The target was the 3-hydroxyacyl-[acyl-carrier-protein] dehydratase FabZ from an unclassified Devosia.

Target sequence: MAELSAMEINELLSVLPHRFPMLMLDRIIEIDGDDSAIGVKCITINEPWAQGHFPGQPIFPGVLIIEAIAQTAGAIAMRGADDTANSMLLLGVDQAKFRSPALPGDVLHFHVTKEQRRRQVGRYRGIAKVGERVVAEALITAMFVPS

Starting minibinder: SREERARRRARERERIIAHSTDEEILAQIARLSAEVLRLFLGLPDNPDDDEEERFDVVLDAAFQYTQAYLRRNGLDAEARAERRRQ

Predicted starting complex, target first:
Amino acid sequence: MAELSAMEINELLSVLPHRFPMLMLDRIIEIDGDDSAIGVKCITINEPWAQGHFPGQPIFPGVLIIEAIAQTAGAIAMRGADDTANSMLLLGVDQAKFRSPALPGDVLHFHVTKEQRRRQVGRYRGIAKVGERVVAEALITAMFVPS
Amino acid sequence: SREERARRRARERERIIAHSTDEEILAQIARLSAEVLRLFLGLPDNPDDDEEERFDVVLDAAFQYTQAYLRRNGLDAEARAERRRQ
């Protein structure tokens, strides 16, 4: 069986500028060019957000799911030969829905599909899942600012 | 030509930026970012030359103002690379 490519953590770190505590991806799998990919994040109790969101009740913040979708899109966009980006700026987040919680011990998969791209601006649909359970979904539009 | 117009616009923006406060630059970034989003969402699958140039003009401006703000505040890529070496 043919498999789509993957980007493990060392390659991911070479492509994305994000670092702890803002890097929201462990790896990316099922990469189809710059058209689609699945970002992967293992949620653990040791992460910085867990102390404050919420004390005694750790629930992965929904806004960080949006960030992870954006980082997945950024990774496949910046992997392309044409651009070197210094930063990634969100222009808009549309149709965000948060359907169920993600907890420490869960593995989030961010299914990201390119819907529109023109130069350094792109619009991506993201669906975050734990197994088959939908956790969140959104449309994001981002601008990849060149150095 | 389109390329000549782009170079002329970039020089004019450089002059404006040189005489702008950070507050004025941030106001332009906010305006241009909103316009990039509006034009991008409105682009057809096969834009004509005028539609492409209109989008490119706004995008180039958004980049130029953003890059200038970052440079003024020591947050550009080169300054970041220098701090990481230390």
């Amino acid at each position: 069986m043919a498999e789509l490519s993957a980007m493990e953590i060392n390659e991911l770190l070479s492509v994305l500028p994000h670092r702890f505590p803002m890097l929201m991806l462990d790896r990316i799998i099922e990469i189809d060019g710059d058209d689609s990919a699945i970002g992967v994040k293992c949620i653990t109790i040791n992460e910085p957000w867990a102390q404050g969101h919420f004390p005694g009740q750790p629930i992965f913040p929904g806004v960080l799911i949006i960030e992870a979708i954006a980082q997945t899109a950024g990774a496949i966009a910046m992997r392309g030969a044409d651009d070197t980006a210094n930063s990634m700026l969100l222009l808009g987040v549309d149709q965000a829905k948060f359907r169920s919680p993600a907890l420490p011990g869960d593995v989030l998969h961010f299914h990201v599909t390119k819907e529109q791209r023109r130069r350094q601006v792109g619009r991506y649909r993201g669906i975050a899942k734990v197994g088959e359970r939908v956790v969140a979904e959104a449309l994001i539009t981002a601008m990849f600012v060149p150095s | 030509s389109r390329e000549e117009r782009a170079r002329r616009r970039a020089r004019e923006r450089e002059r404006i930026i040189a005489h702008s406060t950070d507050e004025e630059i941030l106001a332009q970034i906010a305006r241009l970012s909103a316009e990039v989003l509006r034009l991008f969402l409105g682009l057809p699958d096969n834009p004509d030359d005028d539609e492409e140039e209109r989008f490119d003009v706004v995008l180039d401006a958004a980049f130029q103002y953003t890059q200038a703000y970052l440079r003024r505040n020591g947050l550009d890529a080169e300054a970041r690379a220098e701090r990481r070496r230390q």

All structures and binding effects described here were predicted by computer, not measured.

## Design 1

The binder's Leu41, which rested against target Arg123, was changed to Met, and Val57, which had no lasting contact, to Glu. Predicted binding was essentially unchanged. Met41 still met Arg123, plausibly because it is similarly hydrophobic, and Glu57 found no partner. Neither replacement was kept.

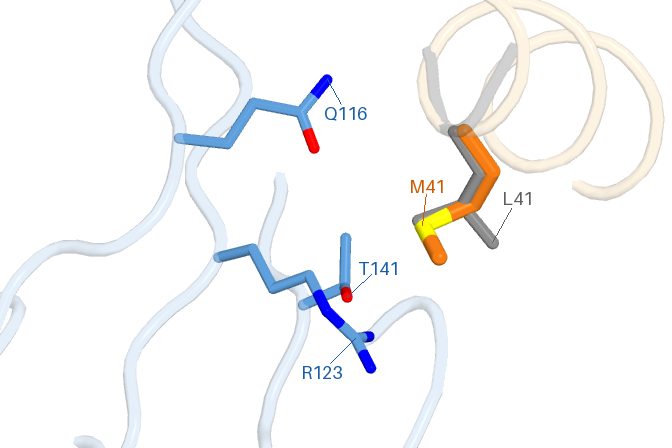
Leu41 to Met near Gln116, Arg123 and Thr141, with the old side chain gray, the new one orange and target residues blue. Dashes in these pictures mark polar contacts in a single prediction; the discussion ignores those that don't recur across predictions.

## Design 2

Leu43 to Ser altered a loop residue touching target Arg118, while Leu59 to Asp altered one lying against target Arg119, Val121 and Met143. The modelled interface deteriorated sharply, and the binder could not be placed reliably. Burying a carboxylate against valine and methionine was probably costly, although Ser43 may share the blame.

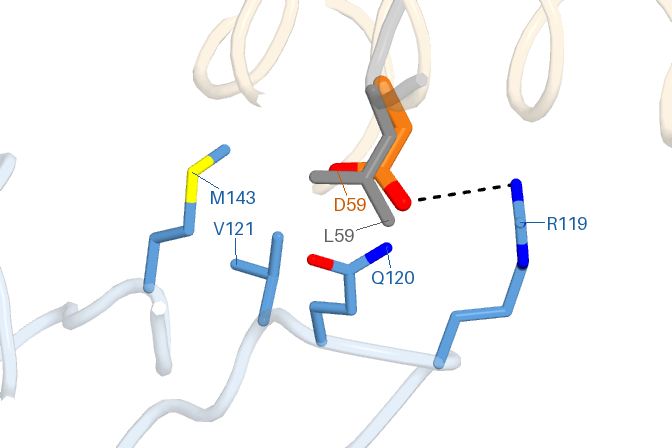
Leu59 to Asp, with target Arg119, Gln120, Val121 and Met143.

## Design 3

Asp56, salt-bridged to target Arg118 and Arg119, became Glu. Phe63, which contacted target Gln120, Met143, Val145 and Pro146, became Tyr. This pair came out far behind in the prediction, with no dependable binding geometry. Both replacements lengthen a side chain, so crowding at either site was a possible cause.

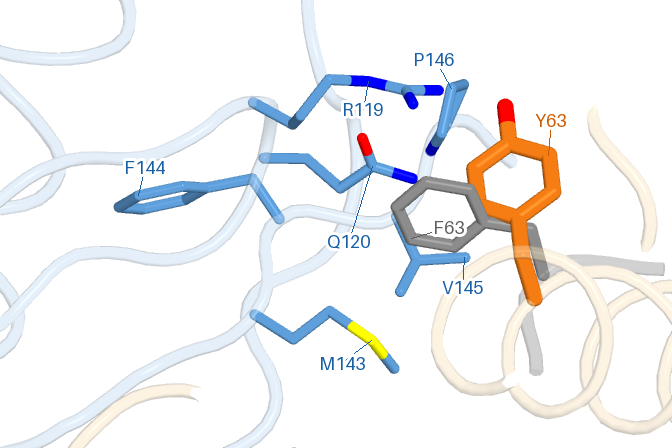
Phe63 to Tyr, with target Gln120, Met143, Val145 and Pro146.

## Design 4

In the second helix, Val36 to Ala shortened a residue that grazed target Leu91, Val121 and Met143, and Leu37 to Lys charged one that sat on target Leu91 and Thr141. The design was predicted to bind more weakly, and its position was uncertain. Losing nonpolar surface and bringing a charge to a hydrophobic patch could both have contributed.

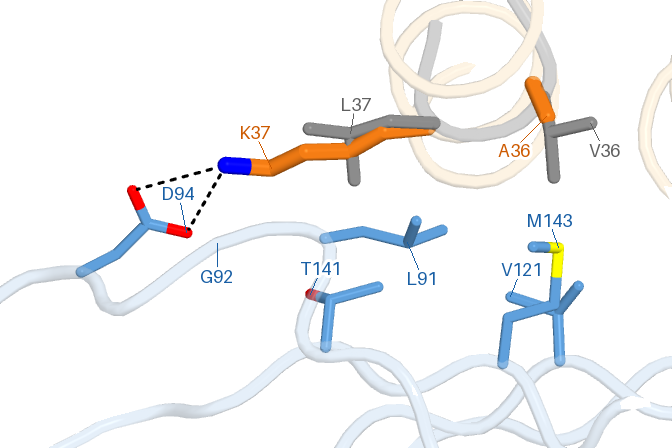
Leu37 to Lys and Val36 to Ala, with target Leu91, Val121, Thr141 and Met143.

## Design 5

Ser33, in light contact with target Leu91 and Met143, was changed to Gly. Phe63, lying across target Gln120, Met143, Val145 and Pro146, was changed to Ile. The modelled interaction got much stronger, making this the current lead.

Gly33 only brushed Leu91, and Ile63 retained Gln120 and Pro146. Binder Arg71 gained a hydrogen bond to the backbone of target Ser147, though binder Arg2 approached the like-charged target Arg118. Smaller side chains may have let the helices settle better, but the credit could not be divided between them.

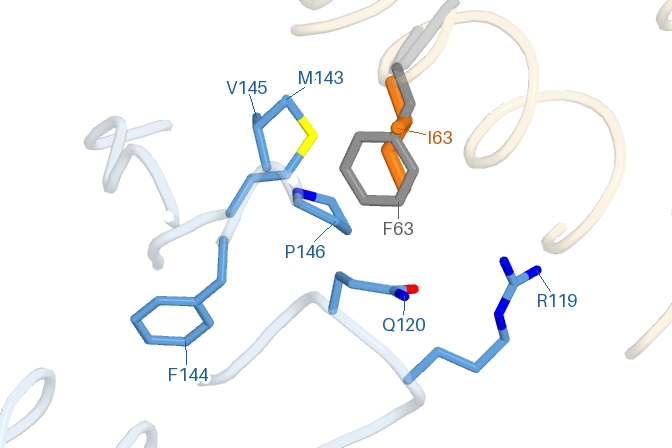
Phe63 to Ile, with target Gln120, Met143, Val145 and Pro146.

## Design 6

Glu23 to Ala removed a charge from a second-helix position that did not engage the target. The prediction hardly moved. Ala23 made no contact either, and the current lead stayed.

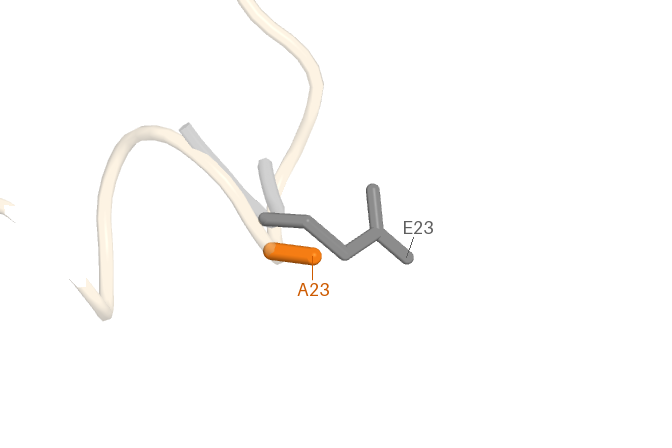
Glu23 to Ala, with no target residue close enough to draw.

## Design 7

Leu37, seated on target Leu91 and Thr141, became Tyr, and Phe55, against target Arg118 and Val121, became Glu. The result was predicted to bind far more weakly.

Tyr37 kept the old partners, reached target Gly92 and hydrogen-bonded to target Asp94. Glu55 formed a salt bridge with Arg118 but left Val121. Binder Phe40 lost its backbone hydrogen bond to target Gln116, and binder Leu43 left Arg118. Exposed polar bonds, which compete with water, apparently could not repay the disturbed packing.

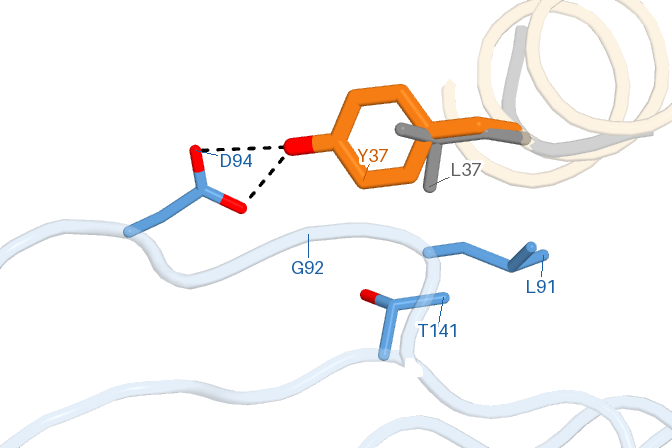
Leu37 to Tyr, with target Leu91, Gly92, Asp94 and Thr141.

## Design 8

Asp60 to Glu lengthened a residue salt-bridged to target Arg119, and Leu70 to Met replaced one that skimmed target Ser87. The design came out level with the current lead in the prediction. Glu60 preserved the bridge, Met70 met Ser87 more fully, and binder Leu59 reached target Gln120. These conservative replacements seemed tolerated, but were not retained.

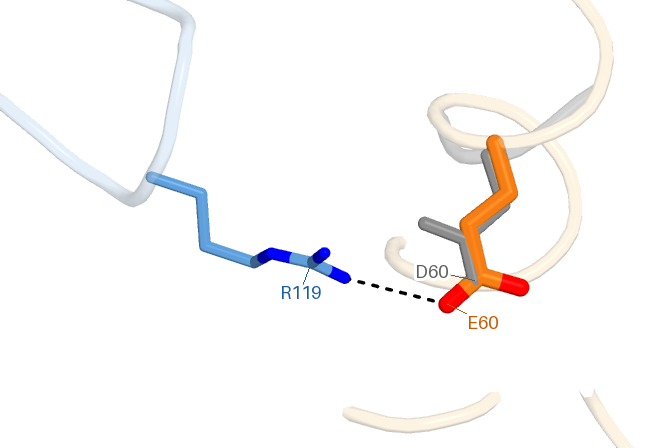
Asp60 to Glu, with target Arg119.

## Design 9

Leu59, against target Arg119, Val121 and Met143, was changed to Gln. Gln67, hydrogen-bonded to the backbone of target Pro146, was changed to Phe. The modelled interaction got much weaker, and no trustworthy arrangement emerged. As in design 2, a polar residue at 59 probably suited its nonpolar neighbours poorly, but Phe67 also could not supply the hydrogen bond.

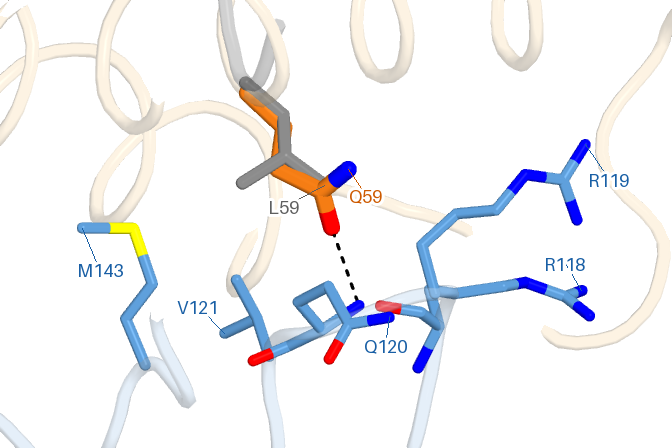
Leu59 to Gln, with target Arg119, Val121 and Met143.

## Design 10

Phe40 to Tyr added a hydroxyl to a ring that touched target Gln116, Arg117, Arg118, Val121, Gly122, Arg123 and Thr141. Phe40 also made a backbone hydrogen bond with Gln116. The modelled interface deteriorated greatly.

Tyr40 hydrogen-bonded to Gln116 and the Arg123 backbone but lost Arg117 and Gly122. Target Arg118 parted from binder Phe55 and Asp56, and instead met Pro44, Asp45 and Pro47 in the binder's loop. Accommodating the longer side chain likely forced an unfavorable rearrangement.

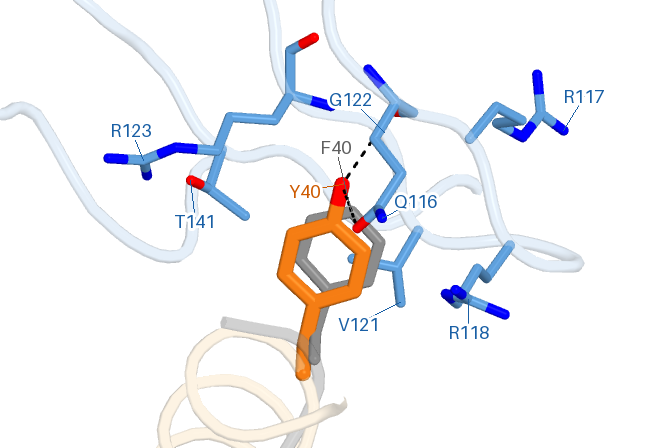
Phe40 to Tyr, with target Gln116, Arg118, Val121, Arg123 and Thr141.

## Design 11

Phe40 to Tyr, in the same site between target Gln116 and Arg123, was combined with Asp60 to Ile, replacing a salt-bridge partner of target Arg119. This design came out behind the current lead in the prediction.

Tyr40 again bonded to Gln116, and Arg118 again lost Phe55 and Asp56. Ile60 made no lasting contact, while binder Glu52 paired with Arg119. Tyr40 alone had done worse, suggesting that it caused the decline and that the Asp60 bridge could be substituted.

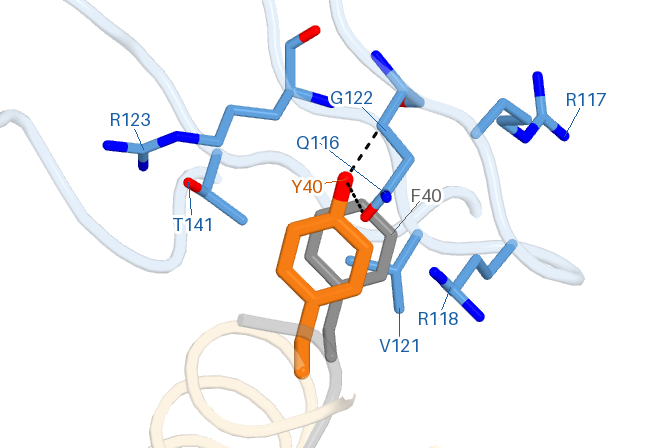
Phe40 to Tyr, with target Gln116, Arg118, Val121 and Arg123.

## Design 12

Glu12 to Pro in the first helix and Ala79 to Ser in the fourth both involved residues without persistent target contacts. The modelled interface improved, and both replacements entered the current lead. Neither new residue engaged the target, and binder Asp56 lost its bridge to target Arg118, so the contacts did not explain the gain. Proline disrupts helices, and an indirect effect on the binder's shape was conceivable.

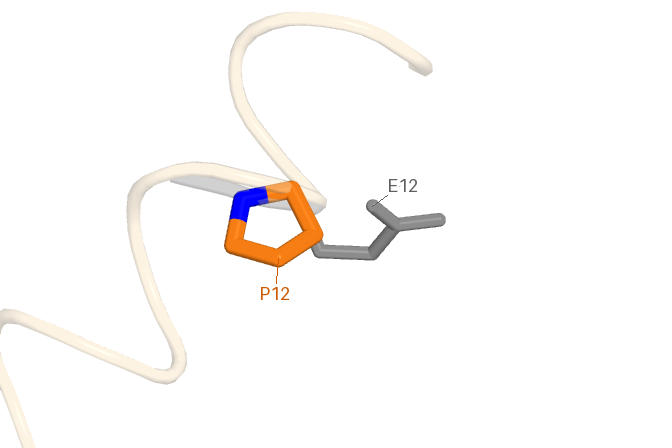
Glu12 to Pro, with no target residue within drawing range.

## Design 13

Glu3 to Arg reversed a charge near the binder's N terminus that had no target partner. Predicted binding stayed about the same, and Glu3 remained. Arg3 was likewise unpaired, presumably leaving its charge in solvent.

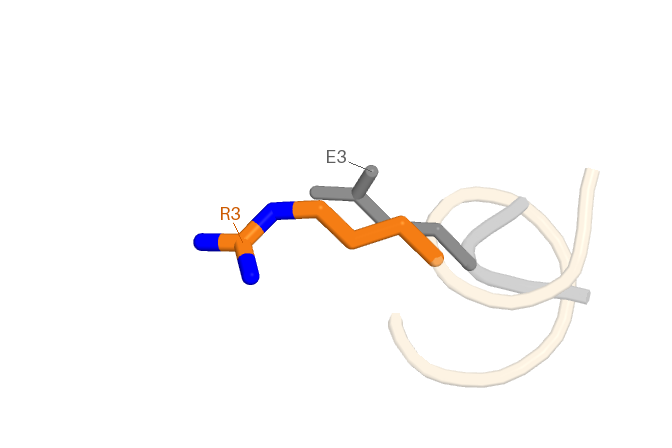
Glu3 to Arg, with no target residue near enough to show.

## Design 14

Glu51, which had no regular contact, became Gln, and Glu78, which faintly touched target Ser147, became Lys. The modelled interaction was neither stronger nor weaker. Neither new residue held on to the target, though binder Gln67 leaned against target Pro146. These peripheral charges seemed to matter little, and the current lead stood.

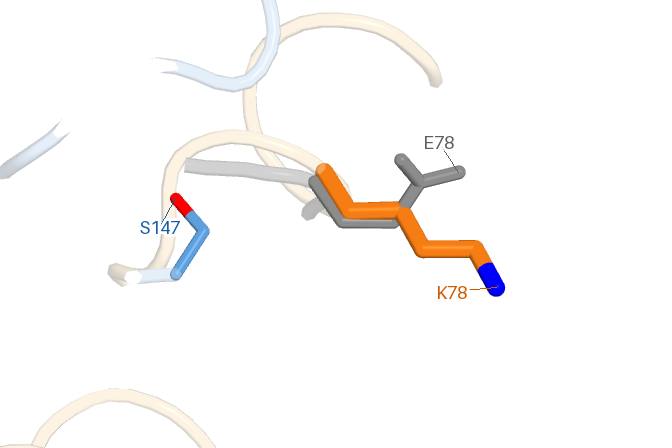
Glu78 to Lys, with target Ser147.

## Design 15

Glu52 to Gln neutralized a salt-bridge partner of target Arg118, and Ala62 to Phe enlarged a residue resting on target Met143. Together they were predicted to bind more weakly.

Gln52 scarcely reached Arg118, while Phe62 touched both Met143 and target Leu91. Binder Ile63 gained Met143 and the Asp45 backbone bonded to Arg118, but Asp56 no longer nestled against target Arg119. The lost charge pair, the added bulk or both may have outweighed the new contacts.

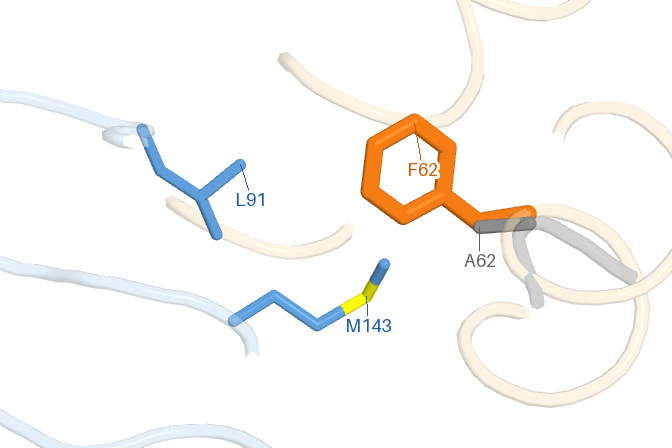
Ala62 to Phe, with target Leu91 and Met143.

## Design 16

Val58 to Ala trimmed a third-helix residue that made no sustained target contact. The modelled interface was about as good as before. Ala58 also stayed clear, and binder Asp56 lost its close packing with target Arg119 at no evident cost. Val58 was kept.

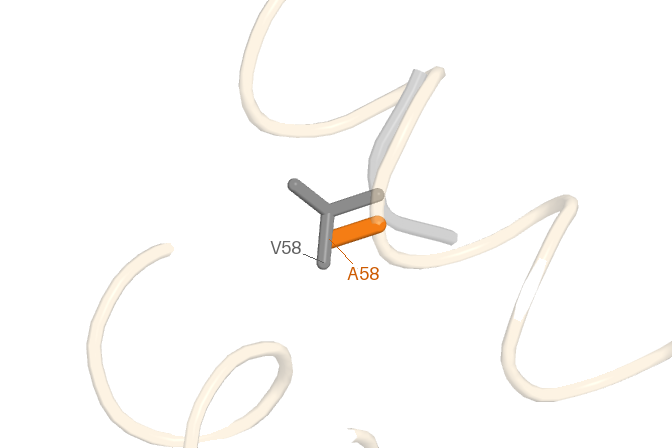
Val58 to Ala, with no target residue close enough to appear.

## Design 17

Phe40 to Thr removed the ring that spanned target Gln116 to Arg118, Val121 to Arg123, and Thr141. Predicted binding showed no real change, and the current lead was retained.

Thr40 touched only Val121 and Arg123, the backbone bond to Gln116 disappeared, and binder Ile63 left target Pro146. Taken with the Tyr designs, this suggested that the site tolerated a smaller residue more readily than a longer one. Many contacts did not make the ring indispensable.

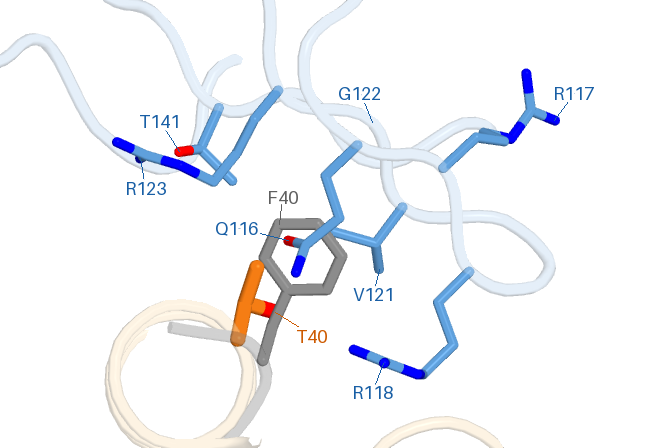
Phe40 to Thr, with target Gln116, Arg118, Val121 and Arg123.

## Design 18

Thr66 to Ser took a methyl group from a third-helix residue lying against target Val145. The design was predicted to bind more tightly and became the current lead. Ser66 still touched Val145, so no new partner accounted for the gain. An unbranched side chain may simply have fitted better.

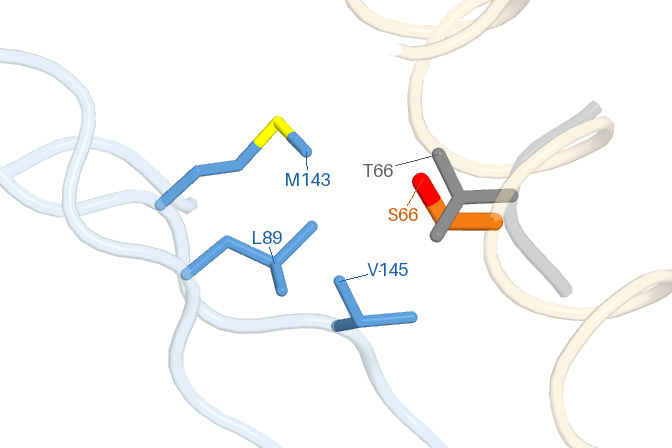
Thr66 to Ser, with target Leu89, Met143 and Val145.

## Design 19

Gly33 to Ser and Ser66 to Thr restored two starting residues, at positions that grazed target Leu91 and contacted target Val145, respectively. The modelled interaction got weaker. Ser33 brushed Leu91 and target Met143, Thr66 kept Val145, and binder Phe40 touched target Arg117. Undoing design 18 could account for the decline, so the separate value of Gly33 remained unsettled.

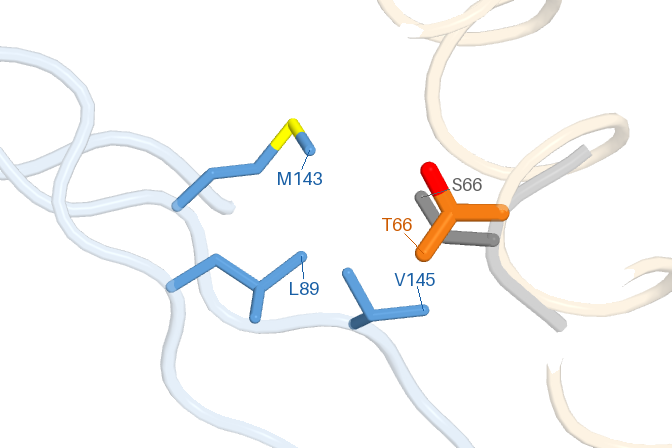
Ser66 to Thr, with target Leu89, Met143 and Val145.

## What the predictions favor

Design 18 was the best overall, with a confidently modelled interface and much tighter predicted binding than the start. It carried Glu12 to Pro, Ser33 to Gly, Phe63 to Ile, Thr66 to Ser and Ala79 to Ser.

Final sequence: SREERARRRARPRERIIAHSTDEEILAQIARLGAEVLRLFLGLPDNPDDDEEERFDVVLDAAIQYSQAYLRRNGLDAESRAERRRQ

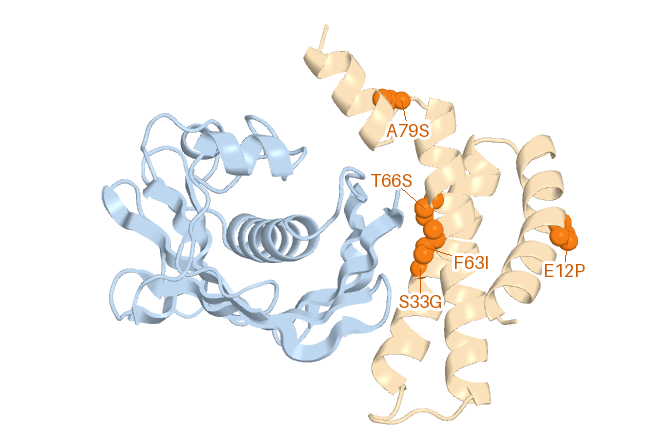
The final complex, with the target pale blue, the binder pale orange and side chains that differ from the start as orange spheres.

The predictions favored hydrophobic binder residues, namely Val36, Leu37, Phe55 and Leu59, over target Leu91, Val121, Thr141 and Met143. Beside them, Phe or Thr served at 40, and Leu or Met at 41. Acidic Glu52, Asp56 and Asp60 complemented target Arg118 and Arg119, although not every bridge appeared necessary. Gln67 and Arg71 supplied hydrogen bonds to the target backbone at Pro146 and Ser147.

Modest side chains suited the surface from target Met143 to Pro146, where the best design had Ala62, Ile63 and Ser66. Only Ser66 was tested alone.

The clearest replacement to avoid was Tyr40. Paired replacements also cautioned against polar or charged residues at 37, 55 and 59, and against Phe62, Tyr63 and Phe67. Extra hydrogen bonds or salt bridges did not reliably strengthen predicted binding when they came with disturbed packing.